The surface that this binder covers on phosphoglycolate phosphatase from Shimia is mainly the side of a helix, where small and nonpolar side chains lie next to acidic ones. The binder is a 66-residue miniprotein with two helices and a trailing loop. All structures and binding outcomes here are computed, and none is measured.

Target sequence: MAKAVIFDLDGTLVDSAPEIQDSVNRVWMARGYAPFDLPTVISFVGKGLPNLIRLAMASRGVDDAEYQSLHDEVLAIYNAADGSLTRPYQGVAETLISLQTHGIRLGICTNKPENAARHVLQLLGWDQVFDVVIGGDTLAWRKPDPRPLEAVWNAMGRGSALYVGDSEIDAETAAAAGVKFALFTEGYRKKPVDELPHDYVFSNYDALAAIVDDALRGA

Starting binder: QPPPPMTDEEEEEAEALYEELQEIMKRLREILASGDGDEELAELLAEYARVAAELRRFNFYDDYYF

Structure prediction before any mutation:
């Protein structure tokens, strides 16, 4: 029976907050607004790009009419960036190797555009690590719709699977798809852990291998 | 799974807009890599926003990201 672990990317495998900060600040400064420091940008992350843009707008008193163009411009910069400011969370690289060594197939389910996600994976030396990559533009549907996660699951043989994510959107996606969910706590979630449905929770990647063993044994 | 079908005309329009978006992205990547072209950057960002707004007519563009 195929065993799979499927991951979100930003906020789960990699810390994207510095890249997000750079993208937001380029757009804000181009329009004459003051830039944000990293802690402030982190406070905006967690509920998706639309929410981030609205919080950043509110912070500078930006007219609501600018919302759509600010959103689109930040997204364009972020997707055009080469990913050099994005780093894996501690222990991720070692954990991915350990899972592969134990015969577990790895997949990505992200709302990040597929080509941008693959570029980040290549920069980190992970271009051969993940068997399936589904981005936010790969299908007509995106998380929290379950279909992207279901597509990764199906492409990997639809056996025992665990979904690993950091946010409310990930928790909702896993619940809707009927896939066991491990919540990484050090990403961009805004609500307390107990308000997100999950089967497992962890704050350090050295714990994930044991979680995977438990989750994939009880299929 | 492929996206829901569009009419042939809608598909052609969406594909043309998507190609335009990809050309803008290619140029944005070049500018960000070189660190040059602040004025061109602002113009390209505005053009990106325009094309993205047009693509929303087809549910092609996604803002559930991060």
């Amino acid at each position: 029976m195929a065993k799979a672990v499927i991951f979100d990317l930003d906020g789960t495998l990699v810390d994207s907050a510095p890249e997000i900060q750079d993208s937001v600040n380029r757009v804000w400064m181009a329009r004459g607004y003051a830039p944000f420091d990293l802690p402030t940008v982190i406070s905006f992350v967690g509920k998706g790009l639309p929410n981030l843009i609205r919080l950043a707008m509110a912070s500078r008193g930006v007219d609501d009419a600018e919302y759509q163009s600010l959103h689109d411009e930040v997204l364009a910069i972020y997707n055009a960036a080469d990913g050099s400011l994005t780093r894996p969370y501690q222990g991720v690289a070692e954990t991915l190797i350990s899972l592969q060594t134990h015969g577990i197939r790895l997949g990505i389910c992200t709302n990040k555009p597929e080509n941008a996600a693959r570029h980040v994976l290549q920069l980190l030396g992970w271009d051969q690590v993940f068997d399936v990559v589904i981005g936010g533009d790969t299908l007509a549907w995106r998380k929290p719709d379950p279909r992207p996660l279901e597509a990764v699951w199906n492409a990997m043989g639809r056996g025992s699977a665990l979904y690993v994510g950091d946010s409310e959107i990930d928790a909702e996606t896993a619940a809707a798809a009927g896939v066991k969910f491990a919540l990484f706590t050090e990403g961009y979630r805004k609500k307390p852990v107990d308000e997100l449905p999950h089967d497992y929770v962890f704050s350090n990647y050295d714990a994930l291998a044991a979680i995977v063993d438990d989750a994939l044994r009880g299929a | 799974q492929p996206p829901p079908p569009m009419t042939d005309e809608e598909e052609e329009e969406a594909e043309a807009l998507y190609e335009e978006l990809q050309e803008i992205m290619k140029r944005l990547r070049e500018i960000l890599a070189s660190g040059d072209g602040d004025e061109e950057l602002a113009e390209l960002l505005a053009e990106y926003a325009r094309v993205a707004a047009e693509l929303r007519r087809f549910n092609f563009y996604d803002d559930y990201y991060f």

At the start, the binder's first helix lies over target Ala76, Ile77 and Ala80, while its second runs from target Ile77 past Asp72 to Gln68. Its tail reaches further, to target residues including Leu49 and Arg142. Each set of edits is made on the working design, the best so far.

## Design 1: Arg29Met, Leu32Ala and Ala46Arg

In the binder's first helix, Arg29 rests on target Ala80, and Leu32 on target Arg26, Ile77 and Ala80. In its second, Ala46 grazes target Glu73. The predicted effect of the three edits on binding is severely detrimental. No reliable bound arrangement emerges. Lost leucine packing may contribute, but the edits cannot be judged separately.

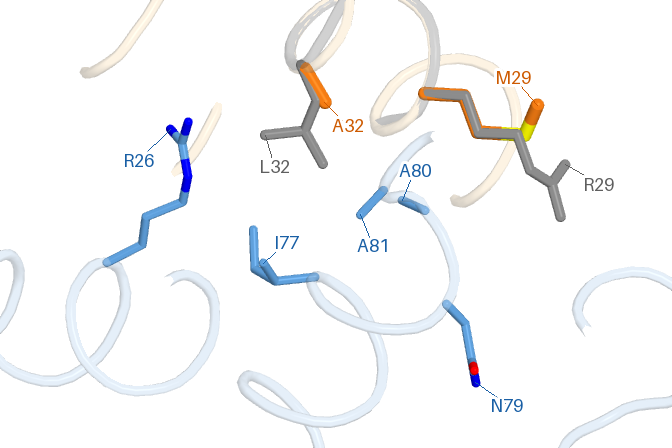
Arg29Met and Leu32Ala overlaid on the earlier pose, with old side chains gray, new ones orange, and target residues including Arg26, Ile77 and Ala80 blue. Throughout, dashed lines are the polar contacts of just the one model drawn; the text follows the consensus of the predictions, so the two can differ.

## Design 2: Arg56Asn

Binder Arg56, in the second helix, lies against target Gln68 and forms a salt bridge with target Asp72. With asparagine here, the binder is predicted to bind much more loosely. Its placement becomes uncertain, plausibly because asparagine has neither arginine's charge nor its reach.

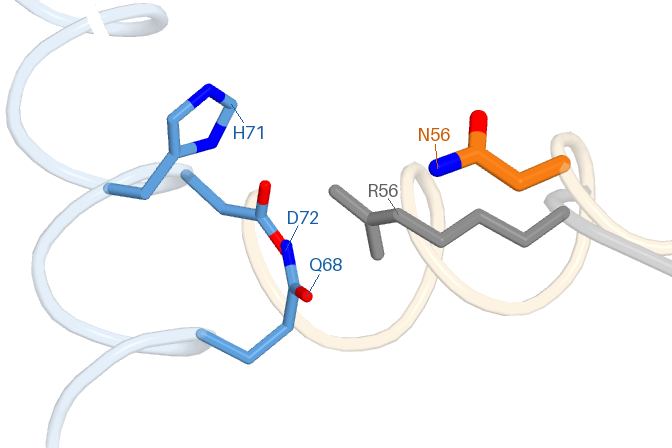
Arg56Asn overlaid on the earlier pose, beside target Gln68, His71 and Asp72.

## Design 3: Leu32Val

This edit shortens the binder leucine that meets target Arg26, Ile77 and Ala80. Judged against the working design, the variant's modelled hold is neither firmer nor looser. Valine keeps target Ile77 and gains Ala81, while binder Leu28 leaves target Ala76 and the tail exchanges contacts. A smaller branched hydrocarbon seems adequate, but the edit is not kept.

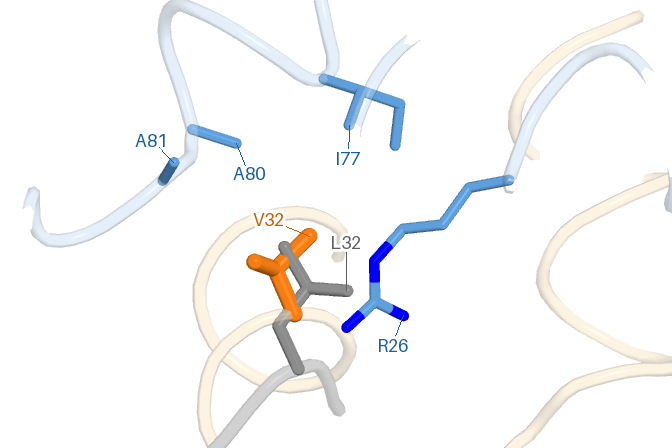
Leu32Val with target Arg26, Ile77, Ala80 and Ala81.

## Design 4: Pro3Arg

Pro3, in the binder's opening loop, makes no lasting contact with the target. The predicted binding verdict for Pro3Arg is steady. Arginine finds no partner either. The tail loses its salt bridge to target Arg142 and backbone hydrogen bond to target Leu49, suggesting that these matter little. Proline stays.

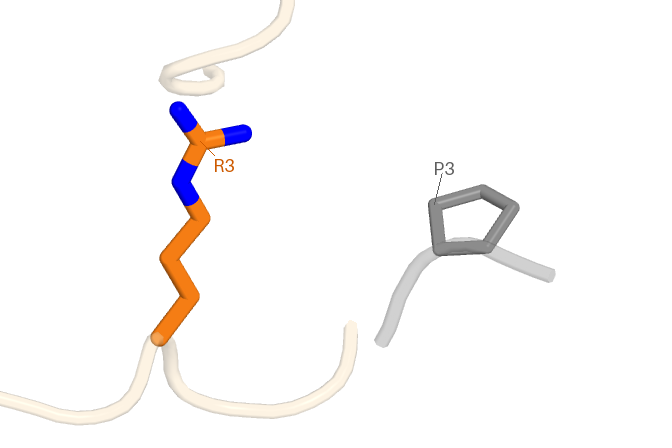
Pro3Arg, with the old binder overlaid on the new pose.

## Design 5: Leu41Phe

Leu41, in the binder's second helix, only brushes target Arg26 and Ile77. Leu41Phe sends computed binding sharply down from that of the working design. The variant has no well-defined position on the target. The rigid ring may crowd the interface edge or disturb packing between the binder's helices.

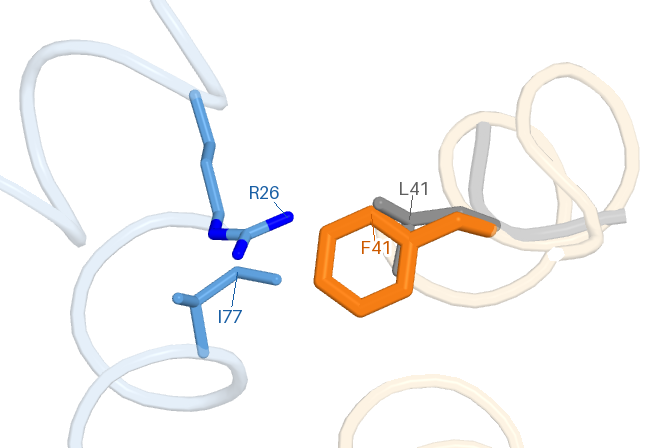
Leu41Phe overlaid on the earlier pose, beside target Arg26 and Ile77.

## Design 6: Ala33Arg

Binder Ala33 sits in the first helix without consistently touching the target. The effect of Ala33Arg on predicted binding is favorable, and the edit enters the working design. Arginine makes no persistent contact either, so the contacts do not explain the gain. One possibility is reduced repulsion between an acidic binder and an acidic surface.

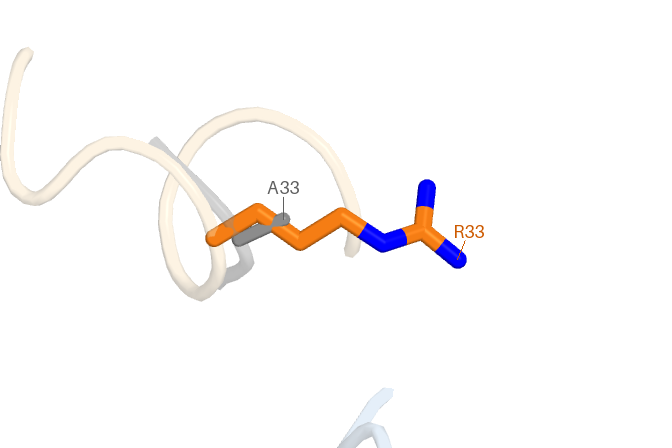
Ala33Arg, with no target residue near enough to draw.

## Design 7: Leu32Met

Binder Leu32 now touches target Arg26, Ile77, Ala80 and Ala81. With methionine in its place, the binder is expected to bind more loosely. Contact with target Ala81 disappears, as does that of binder Leu28 with target Ala76. A flexible, unbranched chain may fit less snugly than leucine or valine. Leucine stays.

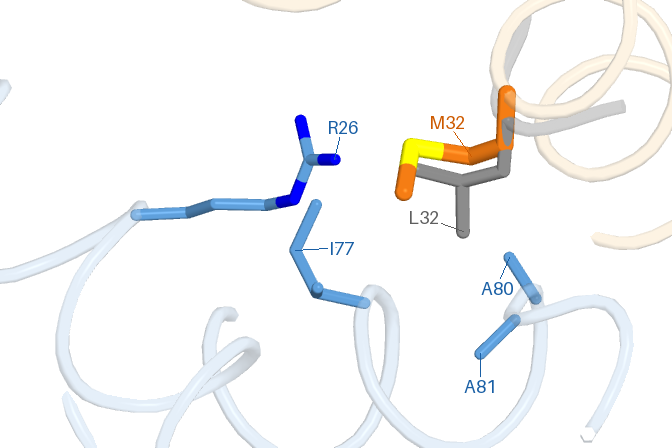
Leu32Met with target Arg26, Ile77, Ala80 and Ala81.

## Design 8: Met25Val

Met25, in the binder's first helix, spans target Ala76, Asn79 and Ala80. Against the working design, the valine variant's predicted hold is about equally firm. Valine gives up target Ala76, and binder Ala49 leaves target Ser69. New hydrogen bonds may compensate, joining binder Tyr18 to target Asp137 and binder Arg29 to the backbone of target Asn79. Methionine is retained.

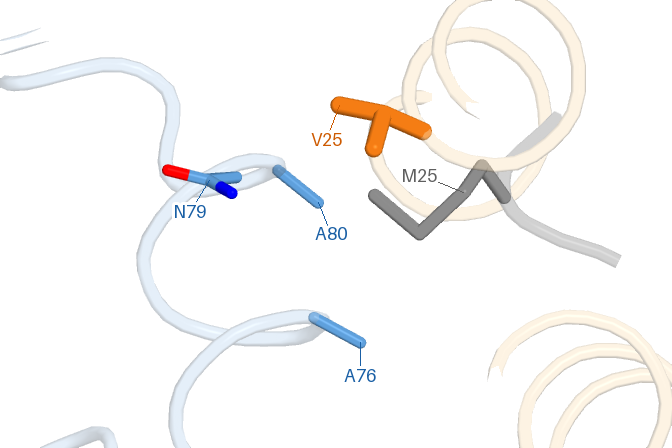
Met25Val with target Ala76, Asn79 and Ala80.

## Design 9: Asp38Glu, Asp63Ser and Phe66Pro

Asp38, in the binder's second helix, has no regular target partner. In the tail, Asp63 touches target His71 and makes a backbone hydrogen bond to target Arg142, while Phe66 lies against target Ile20, Leu49 and Tyr78. The computed verdict is improved binding, and all three edits carry forward.

The binder shifts, and its Glu38 forms a salt bridge with target Arg26. Its Ser63 is disengaged, its Pro66 just skims target Asn115, and its Leu28 leaves target Ala76. Glutamate's extra reach may outweigh the lost packing, though no edit can be credited alone.

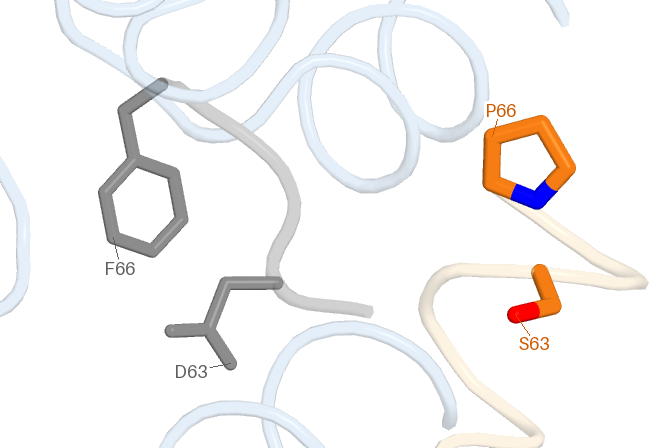
Phe66Pro and Asp63Ser, with the old binder overlaid on the new pose.

## Design 10: Arg29Trp, Glu38Asp and Leu45Lys

Binder Arg29 touches target Ala80, binder Glu38 pairs with target Arg26, and Leu45, in the binder's second helix, covers target Glu73 and Ile77. With these edits, predicted binding falls far below that of the working design. No dependable complex is found. Added bulk, a shortened acid and a charge against target Ile77 could each be responsible.

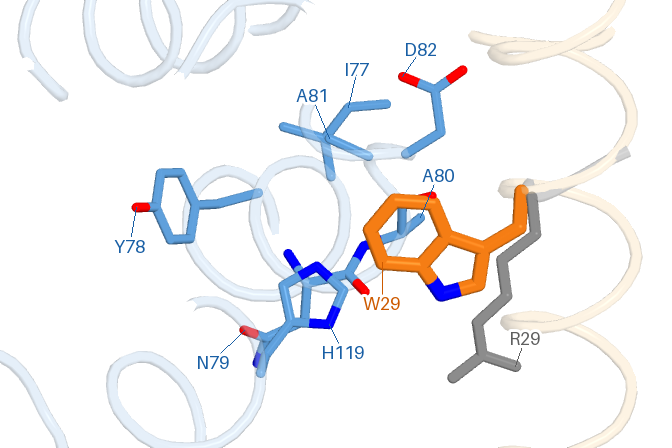
Arg29Trp overlaid on the earlier pose, near target Asn79, Ala80 and Ala81.

## Design 11: Met25Leu, Leu41Ile and Arg56Leu

Binder Met25 covers target Ala76, Asn79 and Ala80, binder Leu41 now leans on target Arg26, and binder Arg56 engages target Gln68 and Asp72. The combined effect on modelled binding is strongly detrimental. The binder cannot be placed reliably. Losing the salt bridge is a likely cause, given Arg56Asn, although the other edits may contribute.

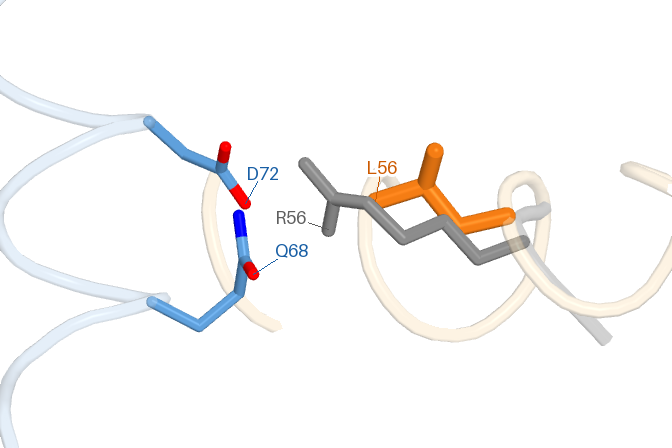
Arg56Leu overlaid on the earlier pose, beside target Gln68 and Asp72.

## Design 12: Tyr65Ile

Tyr65, in the binder's tail, no longer keeps contact with the target. With isoleucine there, the binder is predicted to bind more tightly, and this becomes the working design. The new side chain only grazes target Asn115, too light a touch to explain the gain clearly.

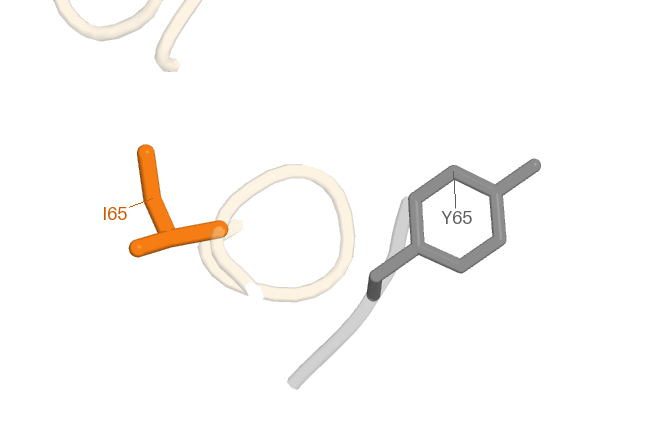
Tyr65Ile, with the old binder overlaid on the new pose.

## Design 13: Leu32Tyr

This edit puts an aromatic ring where binder Leu32 meets target Arg26, Ile77 and Ala80. Judged against the working design, the variant's computed hold is far looser. It settles into no clear pose. Tyrosine is probably too bulky for a site that accepts leucine and valine.

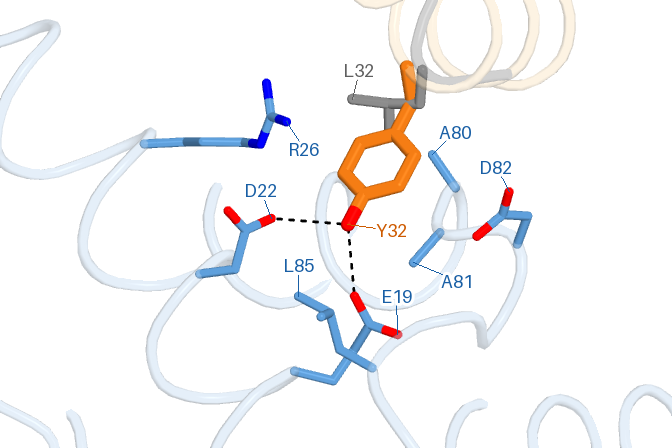
Leu32Tyr with target residues including Asp22, Arg26, Ala80 and Ala81.

## Design 14: Asp62Tyr

Asp62, in the binder's tail, now has no stable target partner. The predicted verdict on Asp62Tyr is worsened binding, so aspartate stays. Tyrosine also remains unengaged, and the contacts leave the loss unexplained.

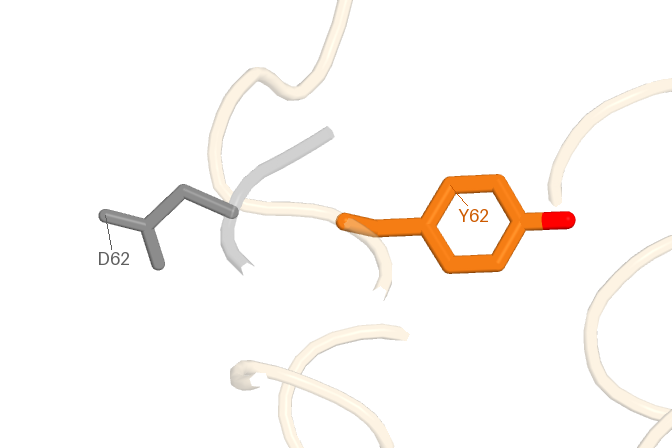
Asp62Tyr, with the old binder overlaid on the new pose.

## Design 15: Arg56Lys

This edit keeps the positive charge where binder Arg56 meets target Gln68 and Asp72. Predicted binding is down steeply relative to the working design. Lysine preserves the salt bridge with target Asp72 but loses the packing against target Gln68. Charge alone therefore seems insufficient, and arginine's longer side chain and flat guanidinium group probably serve both contacts.

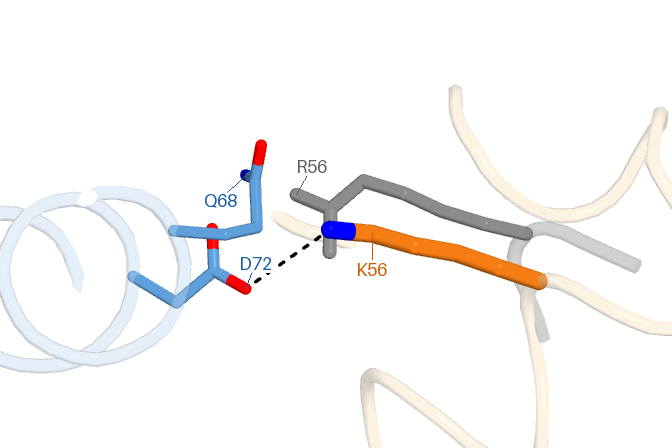
Arg56Lys with target Gln68 and Asp72.

## Design 16: Leu32Met, Glu38Asp and Arg56Thr

Binder Leu32 nestles against target Arg26, Ile77 and Ala80, while binder Glu38 and Arg56 pair with target Arg26 and Asp72, respectively. The expected effect of these edits on binding is highly detrimental. No convincing bound arrangement remains. Earlier single edits cast suspicion on positions 32 and 56, while the share of Glu38Asp is unknown.

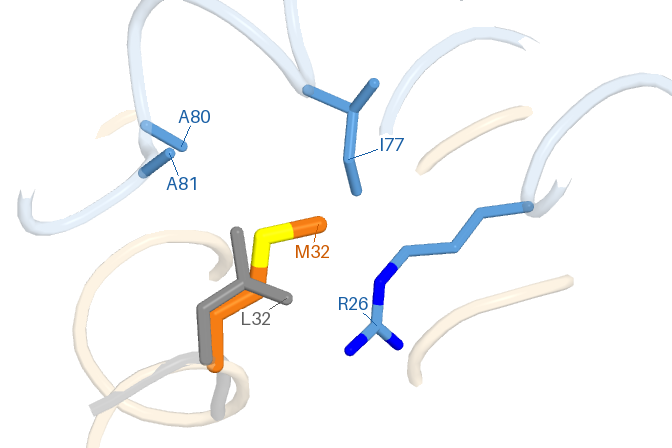
Leu32Met overlaid on the earlier pose, beside target Arg26, Ile77, Ala80 and Ala81.

## What the target asks of a binder

The best overall is Design 12, carrying Ala33Arg, Asp38Glu, Asp63Ser, Tyr65Ile and Phe66Pro. It is predicted to bind far better than the starting binder, with a confidently modelled interface.

Final binder: QPPPPMTDEEEEEAEALYEELQEIMKRLREILRSGDGEEELAELLAEYARVAAELRRFNFYDSYIP

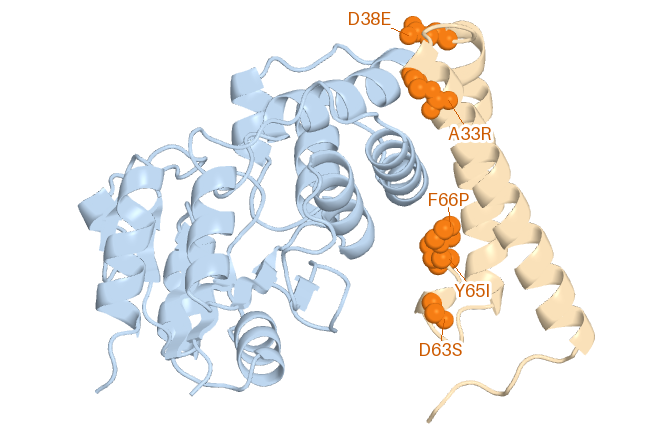
The whole final complex, with the target pale blue, the binder pale orange, and side chains that differ from the start as orange spheres.

The predictions favor a largely nonpolar helical face with a salt bridge at either end. Binder Met25, Arg29 and Leu32 cover the patch around target Ala76, Ile77 and Ala80, while binder Leu45, Tyr48 and Ala49 follow the target helix from Ser69 to Ile77. Binder position 32 does best with a compact, branched hydrocarbon, leucine or valine, and position 25 accepts methionine or valine. At one end, binder position 56 calls for arginine against target Gln68 and Asp72. At the other, binder Glu38 reaches target Arg26, although its benefit is never tested alone.

The predictions also favor binder Arg33 and Ile65, for reasons the contacts leave open, and the tail's original packing appears dispensable. They argue against methionine or tyrosine at binder position 32, phenylalanine at 41, tyrosine at 62, and replacing Arg56, even with lysine.